Engineer: A proline sits on a loop at this site, near a helix bearing histidine, isoleucine and several charged side chains. The target is a CARD domain-containing protein from Plectus sambesii, possibly just one domain of it, and the binder is a 70-residue minibinder.

The target sequence is MDEINKRTLQLSTEMLVNDLLLSEAGIYAEMEAIPKINELLNQVEQKEKNESRKAAVEYLLAELQQFSNAAYHIFMDAIEKTGQKDIADKIIKEIRPNAVHLVLQEKKAKSG

The starting binder is MTKEEKKEKMEEAAKKIIKKEKGEEEVEKFEKVMKSAKGRLKLEDIVELVVELVGEEAKEELEKILEKLQ

Backbone model:
Amino acid sequence: MDEINKRTLQLSTEMLVNDLLLSEAGIYAEMEAIPKINELLNQVEQKEKNESRKAAVEYLLAELQQFSNAAYHIFMDAIEKTGQKDIADKIIKEIRPNAVHLVLQEKKAKSG
Amino acid sequence: MTKEEKKEKMEEAAKKIIKKEKGEEEVEKFEKVMKSAKGRLKLEDIVELVVELVGEEAKEELEKILEKLQ
């Protein structure tokens, strides 16, 4: 996925680890639309069951960055659809603008 | 041509390719992804999605279409 989308997930990780609900909110069903996601979702679900929700969220966010931009947008839609719109709004309205700024700043530093 | 018109043409081309290579069931998967993305995908993202669904053999045809729409 694009650097802005990756950076947005990276900057959101602390909040998502603390606040994002997985099985409890039914997010896995909403993420099944992502191409080739089923094995990852099975692994995340097993981590939630066997370790913790927080460990599962960390694992999901690390691995999801290897997926497409479509995966990013479906994940954001899944958060909203599972009754967690306040989380989605924070990412879109507060965190993503910072990610955009940082990515552009990094590109200028490399060219400059 | 507007960005919306370009996306509509790319989506139509994508559905034809998916139907030809994989069939109508895979077209339905593509349509679900497009609906969930709520119009946020760029033309290049749609190419990536179709390649994920069909495989690399679709890439050359889709990139030709992408060039024509830009």

Analyst: Every structure and binding effect here is predicted by computer, not measured in a laboratory. Each mutant is compared with the baseline, meaning the best design so far.

Engineer: The binder's Asp45, in helix 3, hydrogen-bonds to the target's Asn69 and rests against it, but lies near the like charge of the target's Asp2. What does D45Q do?

Analyst: It ranks lower, and the mutant cannot be placed reliably on the target. Glutamine removes the charge but is longer, so the fit to Asn69 may matter more than the repulsion.

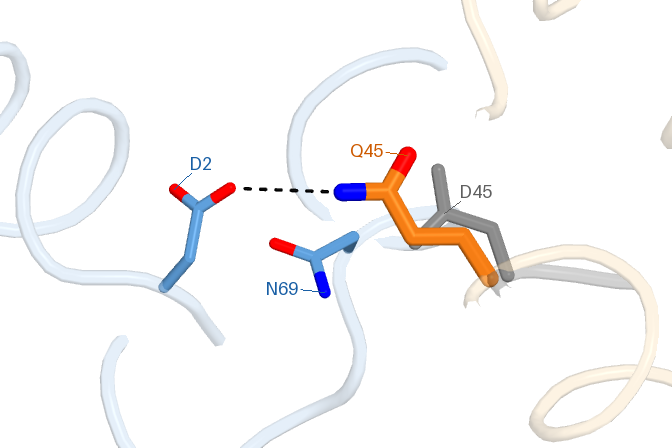
D45Q near the target's Asp2 and Asn69, with the old side chain gray, the new one orange and target residues blue. These views use one predicted model apiece and draw its polar contacts as dashes; the text counts only contacts that most of the models share.

Engineer: What about S36Y with E48Y? The binder's Ser36, in helix 2, grazes the target's His73, Ile74, Asp77 and Lys81, while its Glu48, in helix 3, lies against the target's Ser68.

Analyst: The pair is predicted to destabilize the complex greatly, leaving no dependable binding arrangement. The aromatic rings may be too bulky, though neither can be blamed individually.

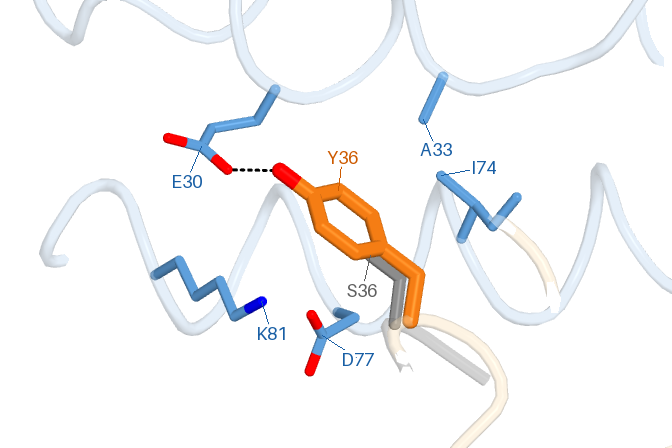
S36Y with the target's Glu30, Ala33, Ile74, Asp77 and Lys81.

Engineer: In the binder's loop, Lys42 forms a salt bridge with the target's Asp2. How does K42R fare?

Analyst: It is predicted to be harmless, with no clear gain, so the baseline stays. Arginine makes the same bridge, suggesting that either positive side chain serves.

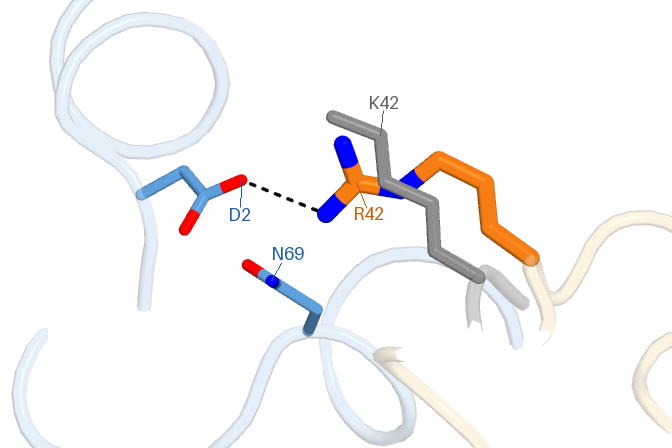
K42R beside the target's Asp2 and Asn69.

Engineer: The binder's Ala37, in helix 2, just brushes the target's His73. What happens with A37V?

Analyst: This mutant is predicted to bind more tightly and becomes the baseline. Valine settles against His73, its extra methyl groups probably filling space that alanine leaves empty.

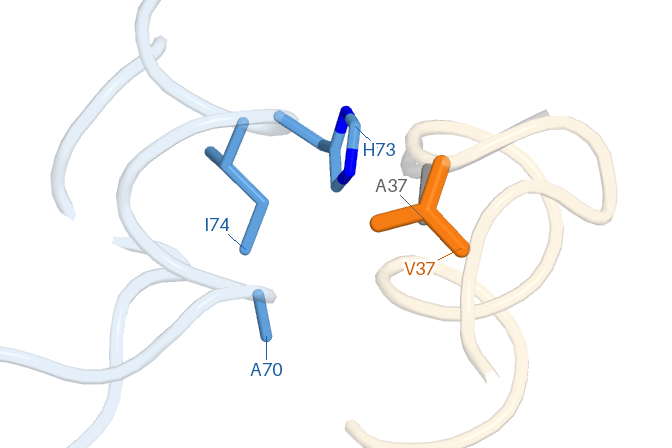
A37V with the target's Ala70, His73 and Ile74.

Engineer: Leu41, in the binder's loop, sits against the target's Ala70. What comes of L41I?

Analyst: The replacement is predicted to be harmful. Isoleucine contacts the target's His73 instead, and the binder's Lys38 loses its salt bridge to the target's Glu80. Branching nearer the backbone may shift the loop, even though the side chain's size is unchanged.

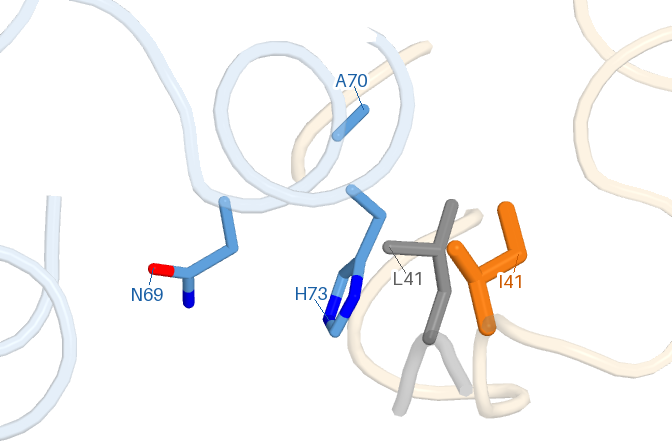
L41I among the target's Asn69, Ala70 and His73.

Engineer: And V33T? The binder's Val33, in helix 2, leans on the target's Ile74.

Analyst: That ranks lower than the baseline. Threonine still meets Ile74, and the binder's Leu41 gains contact with the target's His73, but the bridge from the binder's Lys38 to the target's Asp77 disappears. A hydroxyl is probably a poorer partner than a methyl for nonpolar isoleucine.

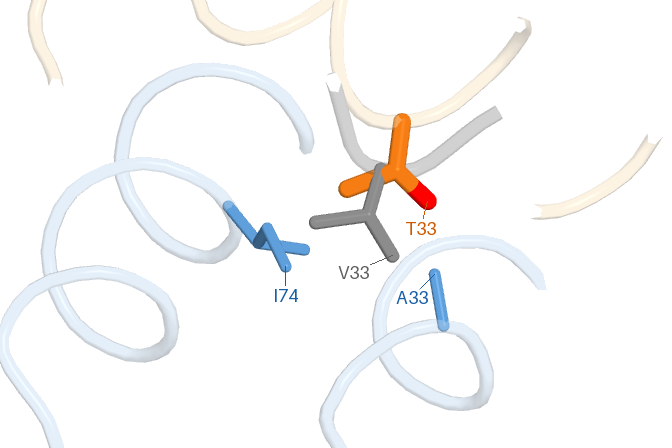
V33T near the target's Ala33 and Ile74.

Engineer: In the binder's helix 3, Glu48 contacts the target's Ser68, and Leu49 contacts the target's Pro35. What do E48I and L49V do together?

Analyst: They are predicted to stabilize the complex greatly, and both join the baseline. The new side chains make only light contact, Ile48 with Ser68 and Val49 with the target's Ala70. The gains appear in helix 2, where the binder's Lys32, Val33 and Val37 now meet the target's Ala33, Pro35 and Ile74, respectively. The binder may be seating itself more snugly, but the credit cannot be divided between the replacements.

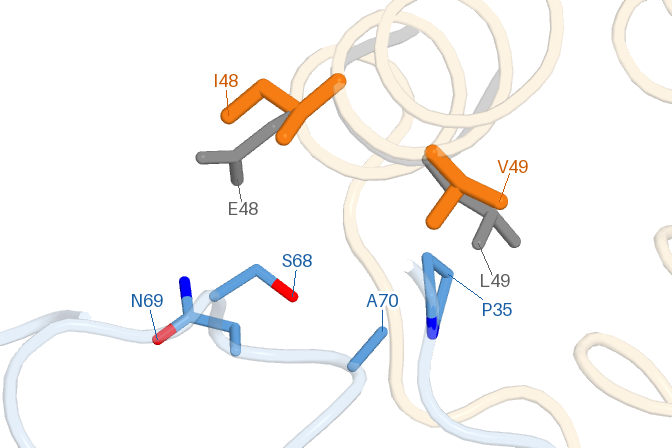
E48I and L49V with the target's Pro35, Ser68, Asn69 and Ala70.

Engineer: The binder's Val33 now touches the target's Pro35 and Ile74, and its Leu53, in helix 3, also rests on Pro35. How about V33A with L53K?

Analyst: Predicted binding is far weaker, and the binder's placement becomes uncertain. One replacement shrinks a nonpolar side chain and the other brings a charge toward the proline ring. Either could spoil the packing there.

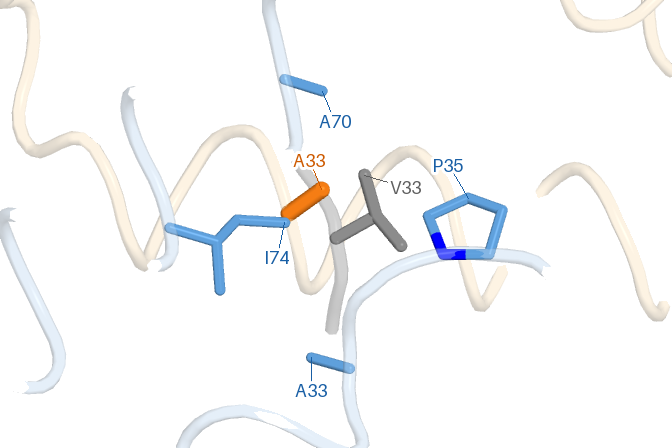
V33A with the target's Ala33, Pro35, Ala70 and Ile74.

Engineer: The binder's Ile48 only skims the target's Ser68. What is the effect of I48D?

Analyst: It is predicted to be very harmful. Aspartate still skims Ser68, and the binder's Arg40 gains a bridge to the target's Asp77. However, the binder's Val33, Val37 and Lys38 lose their respective contacts with the target's Ile74, His73 and Asp77. The local contact doesn't explain this, although aspartate is a poor helix former and might disturb how helix 3 sits.

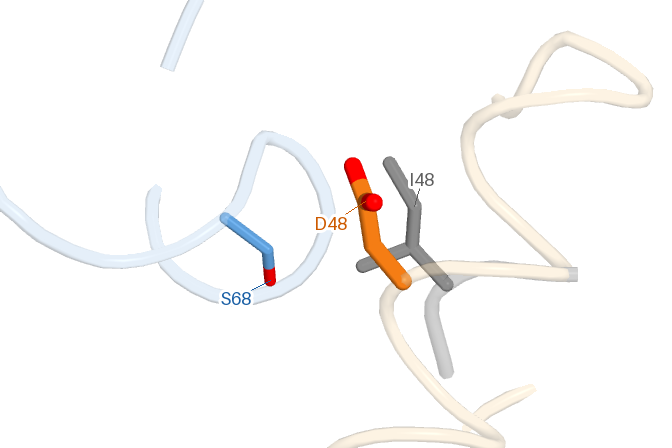
I48D beside the target's Ser68.

Engineer: What about L53P, where the binder's leucine lies against the target's Pro35?

Analyst: The mutant ranks far lower, with no trustworthy position on the target. Proline lacks leucine's reach and cannot donate a backbone hydrogen bond, so it probably both loses the contact and distorts helix 3.

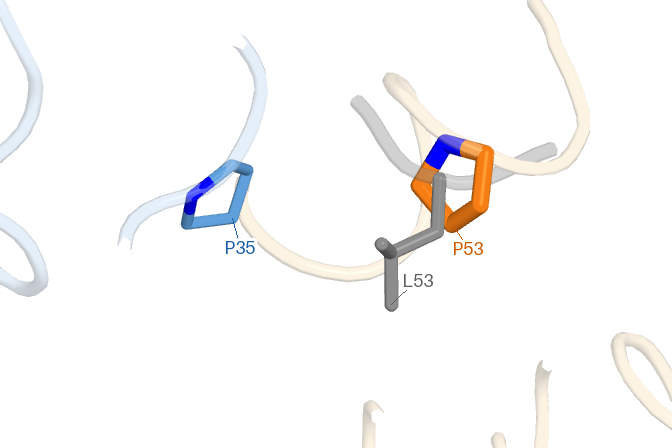
L53P near the target's Pro35, with the mutant laid onto the earlier design's pose.

Engineer: The binder's Asp45 hydrogen-bonds to the target's Asn69 and lies against it, while Glu52, in the binder's helix 3, touches the target's Pro35. What follows from D45E with E52R?

Analyst: A large destabilization of the complex is predicted, and how the partners meet is unclear. Glutamate lengthens position 45, as glutamine does, while arginine puts a positive charge near the target's Lys36. Both are plausible causes, and this mutant cannot separate them.

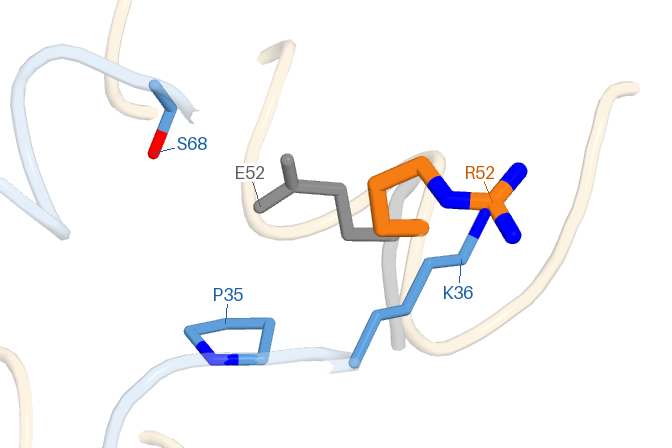
E52R with the target's Pro35, Lys36 and Ser68, the mutant laid onto the earlier design's pose.

Engineer: Lys38, in the binder's loop, starts out bridging to the target's Asp77 and Glu80. How does K38P compare with the baseline?

Analyst: It is expected to bind much more weakly, and no convincing arrangement emerges. Proline removes the positive charge facing those acids and restricts the loop's backbone, and either effect could be responsible.

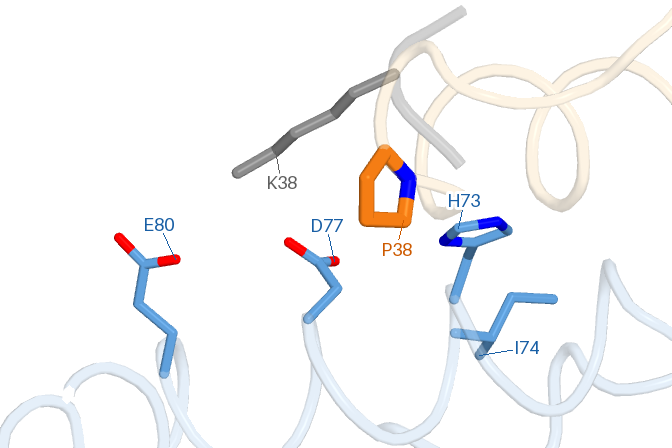
K38P with the target's His73, Ile74, Asp77 and Glu80, the mutant laid onto the earlier design's pose.

Engineer: The binder's Ser36 still has only glancing contact with the target's His73, Ile74, Asp77 and Lys81. What does S36K do?

Analyst: It is predicted to be helpful and enters the baseline. The new lysine forms salt bridges with the target's Glu30 and Asp77, hydrogen-bonds to the backbone of Glu30, and lies along the target's Ala33 and Ile74. A slender, flexible chain with a positive tip seems to suit this nonpolar patch bordered by acids, enough to outweigh the like charge of nearby Lys81.

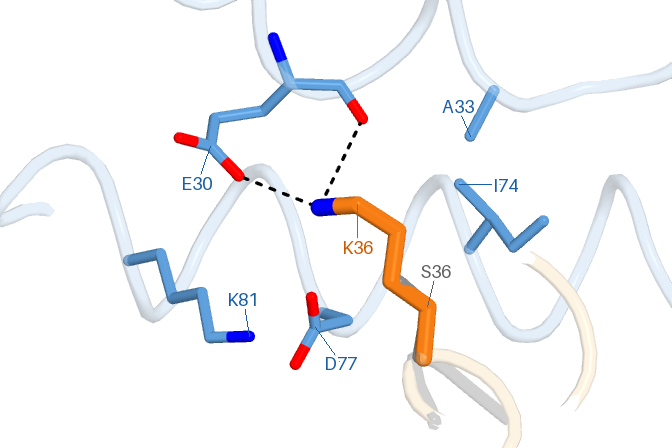
S36K among the target's Glu30, Ala33, Ile74, Asp77 and Lys81.

Engineer: On this baseline, the binder's Leu53 still contacts the target's Pro35. How does L53P fare here?

Analyst: Again it ranks far lower and cannot be positioned with any certainty. The added lysine apparently cannot compensate for a proline in helix 3.

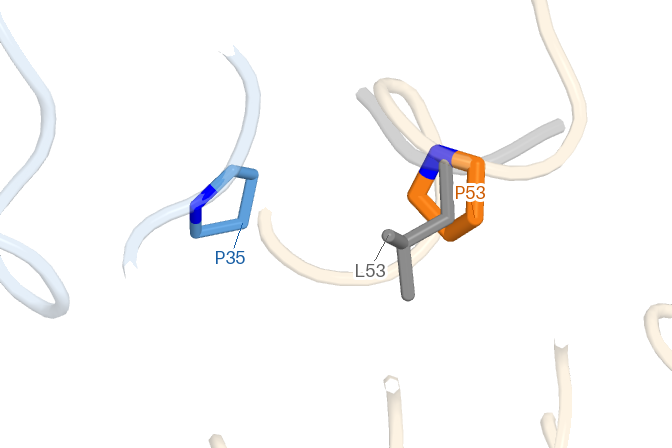
L53P beside the target's Pro35, with the mutant laid onto the earlier design's pose.

Engineer: The binder's Val49 lightly touches the target's Pro35 and Ala70. What happens with V49A?

Analyst: The prediction is for much weaker binding. Alanine keeps no consistent contact with the target. The loss is large for so light a contact, so valine may also fill space that supports neighboring side chains.

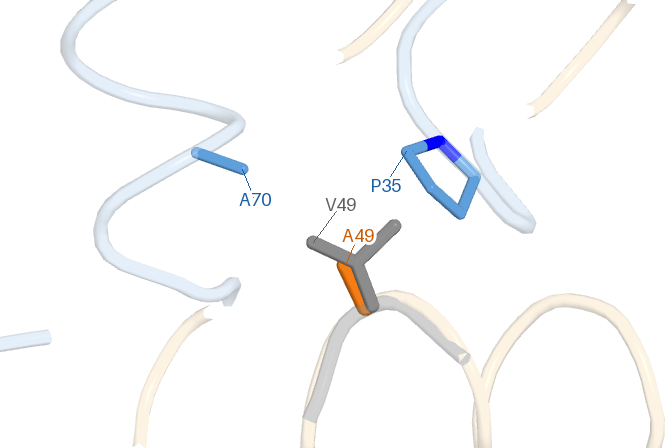
V49A with the target's Pro35 and Ala70.

Engineer: And K42L, at the binder lysine that pairs with the target's Asp2?

Analyst: It is predicted to destabilize the complex severely, leaving the binder's position in doubt. Leucine cannot form a salt bridge. Since arginine is tolerated here, the positive charge is probably what counts.

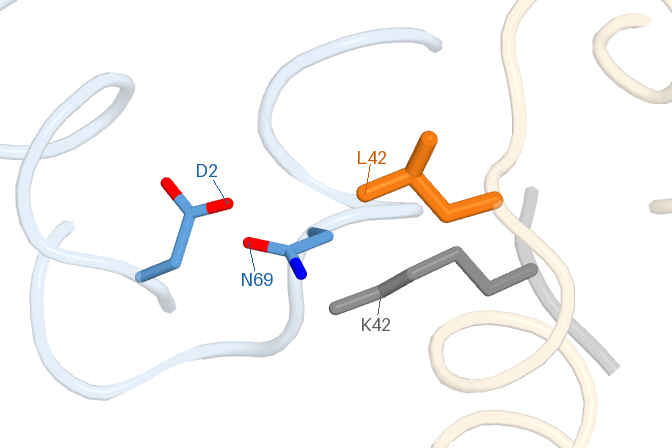
K42L near the target's Asp2 and Asn69.

Engineer: Which design is best overall?

Analyst: The baseline carrying S36K, A37V, E48I and L49V. It ranks far higher than the start, and its interface is predicted with confidence.

Its sequence is MTKEEKKEKMEEAAKKIIKKEKGEEEVEKFEKVMKKVKGRLKLEDIVIVVVELVGEEAKEELEKILEKLQ

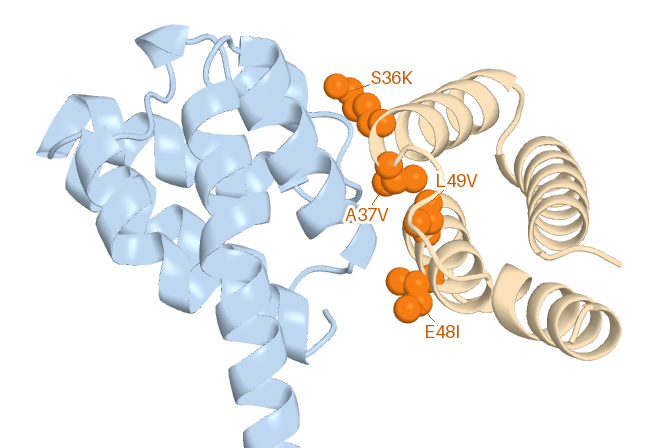
The whole final complex, with the target pale blue, the binder pale orange and side chains that differ from the start as orange spheres.

Engineer: So what does this target want from a binder?

Analyst: The predictions favor a nonpolar center with well-placed charges around it. The binder's Val33 and Leu53 cover the target's Pro35, while Val33, Val37 and Leu41 together cover the target's Ala70, His73 and Ile74. Isoleucine at binder position 48 and valine at 49 are favored as a pair, despite making little direct contact.

Around that center, they favor lysine at binder position 36 for the target's Glu30 and Asp77, lysine at 38 for Asp77, and lysine or arginine at 42 for the target's Asp2. The binder's short Asp45 suits the target's Asn69.

In the binder, they argue against proline at 38 or 53, threonine at 33, isoleucine at 41, leucine at 42, glutamine at 45, aspartate at 48 and alanine at 49. The pairs S36Y with E48Y, V33A with L53K, and D45E with E52R are also disfavored, though each member's share is unknown.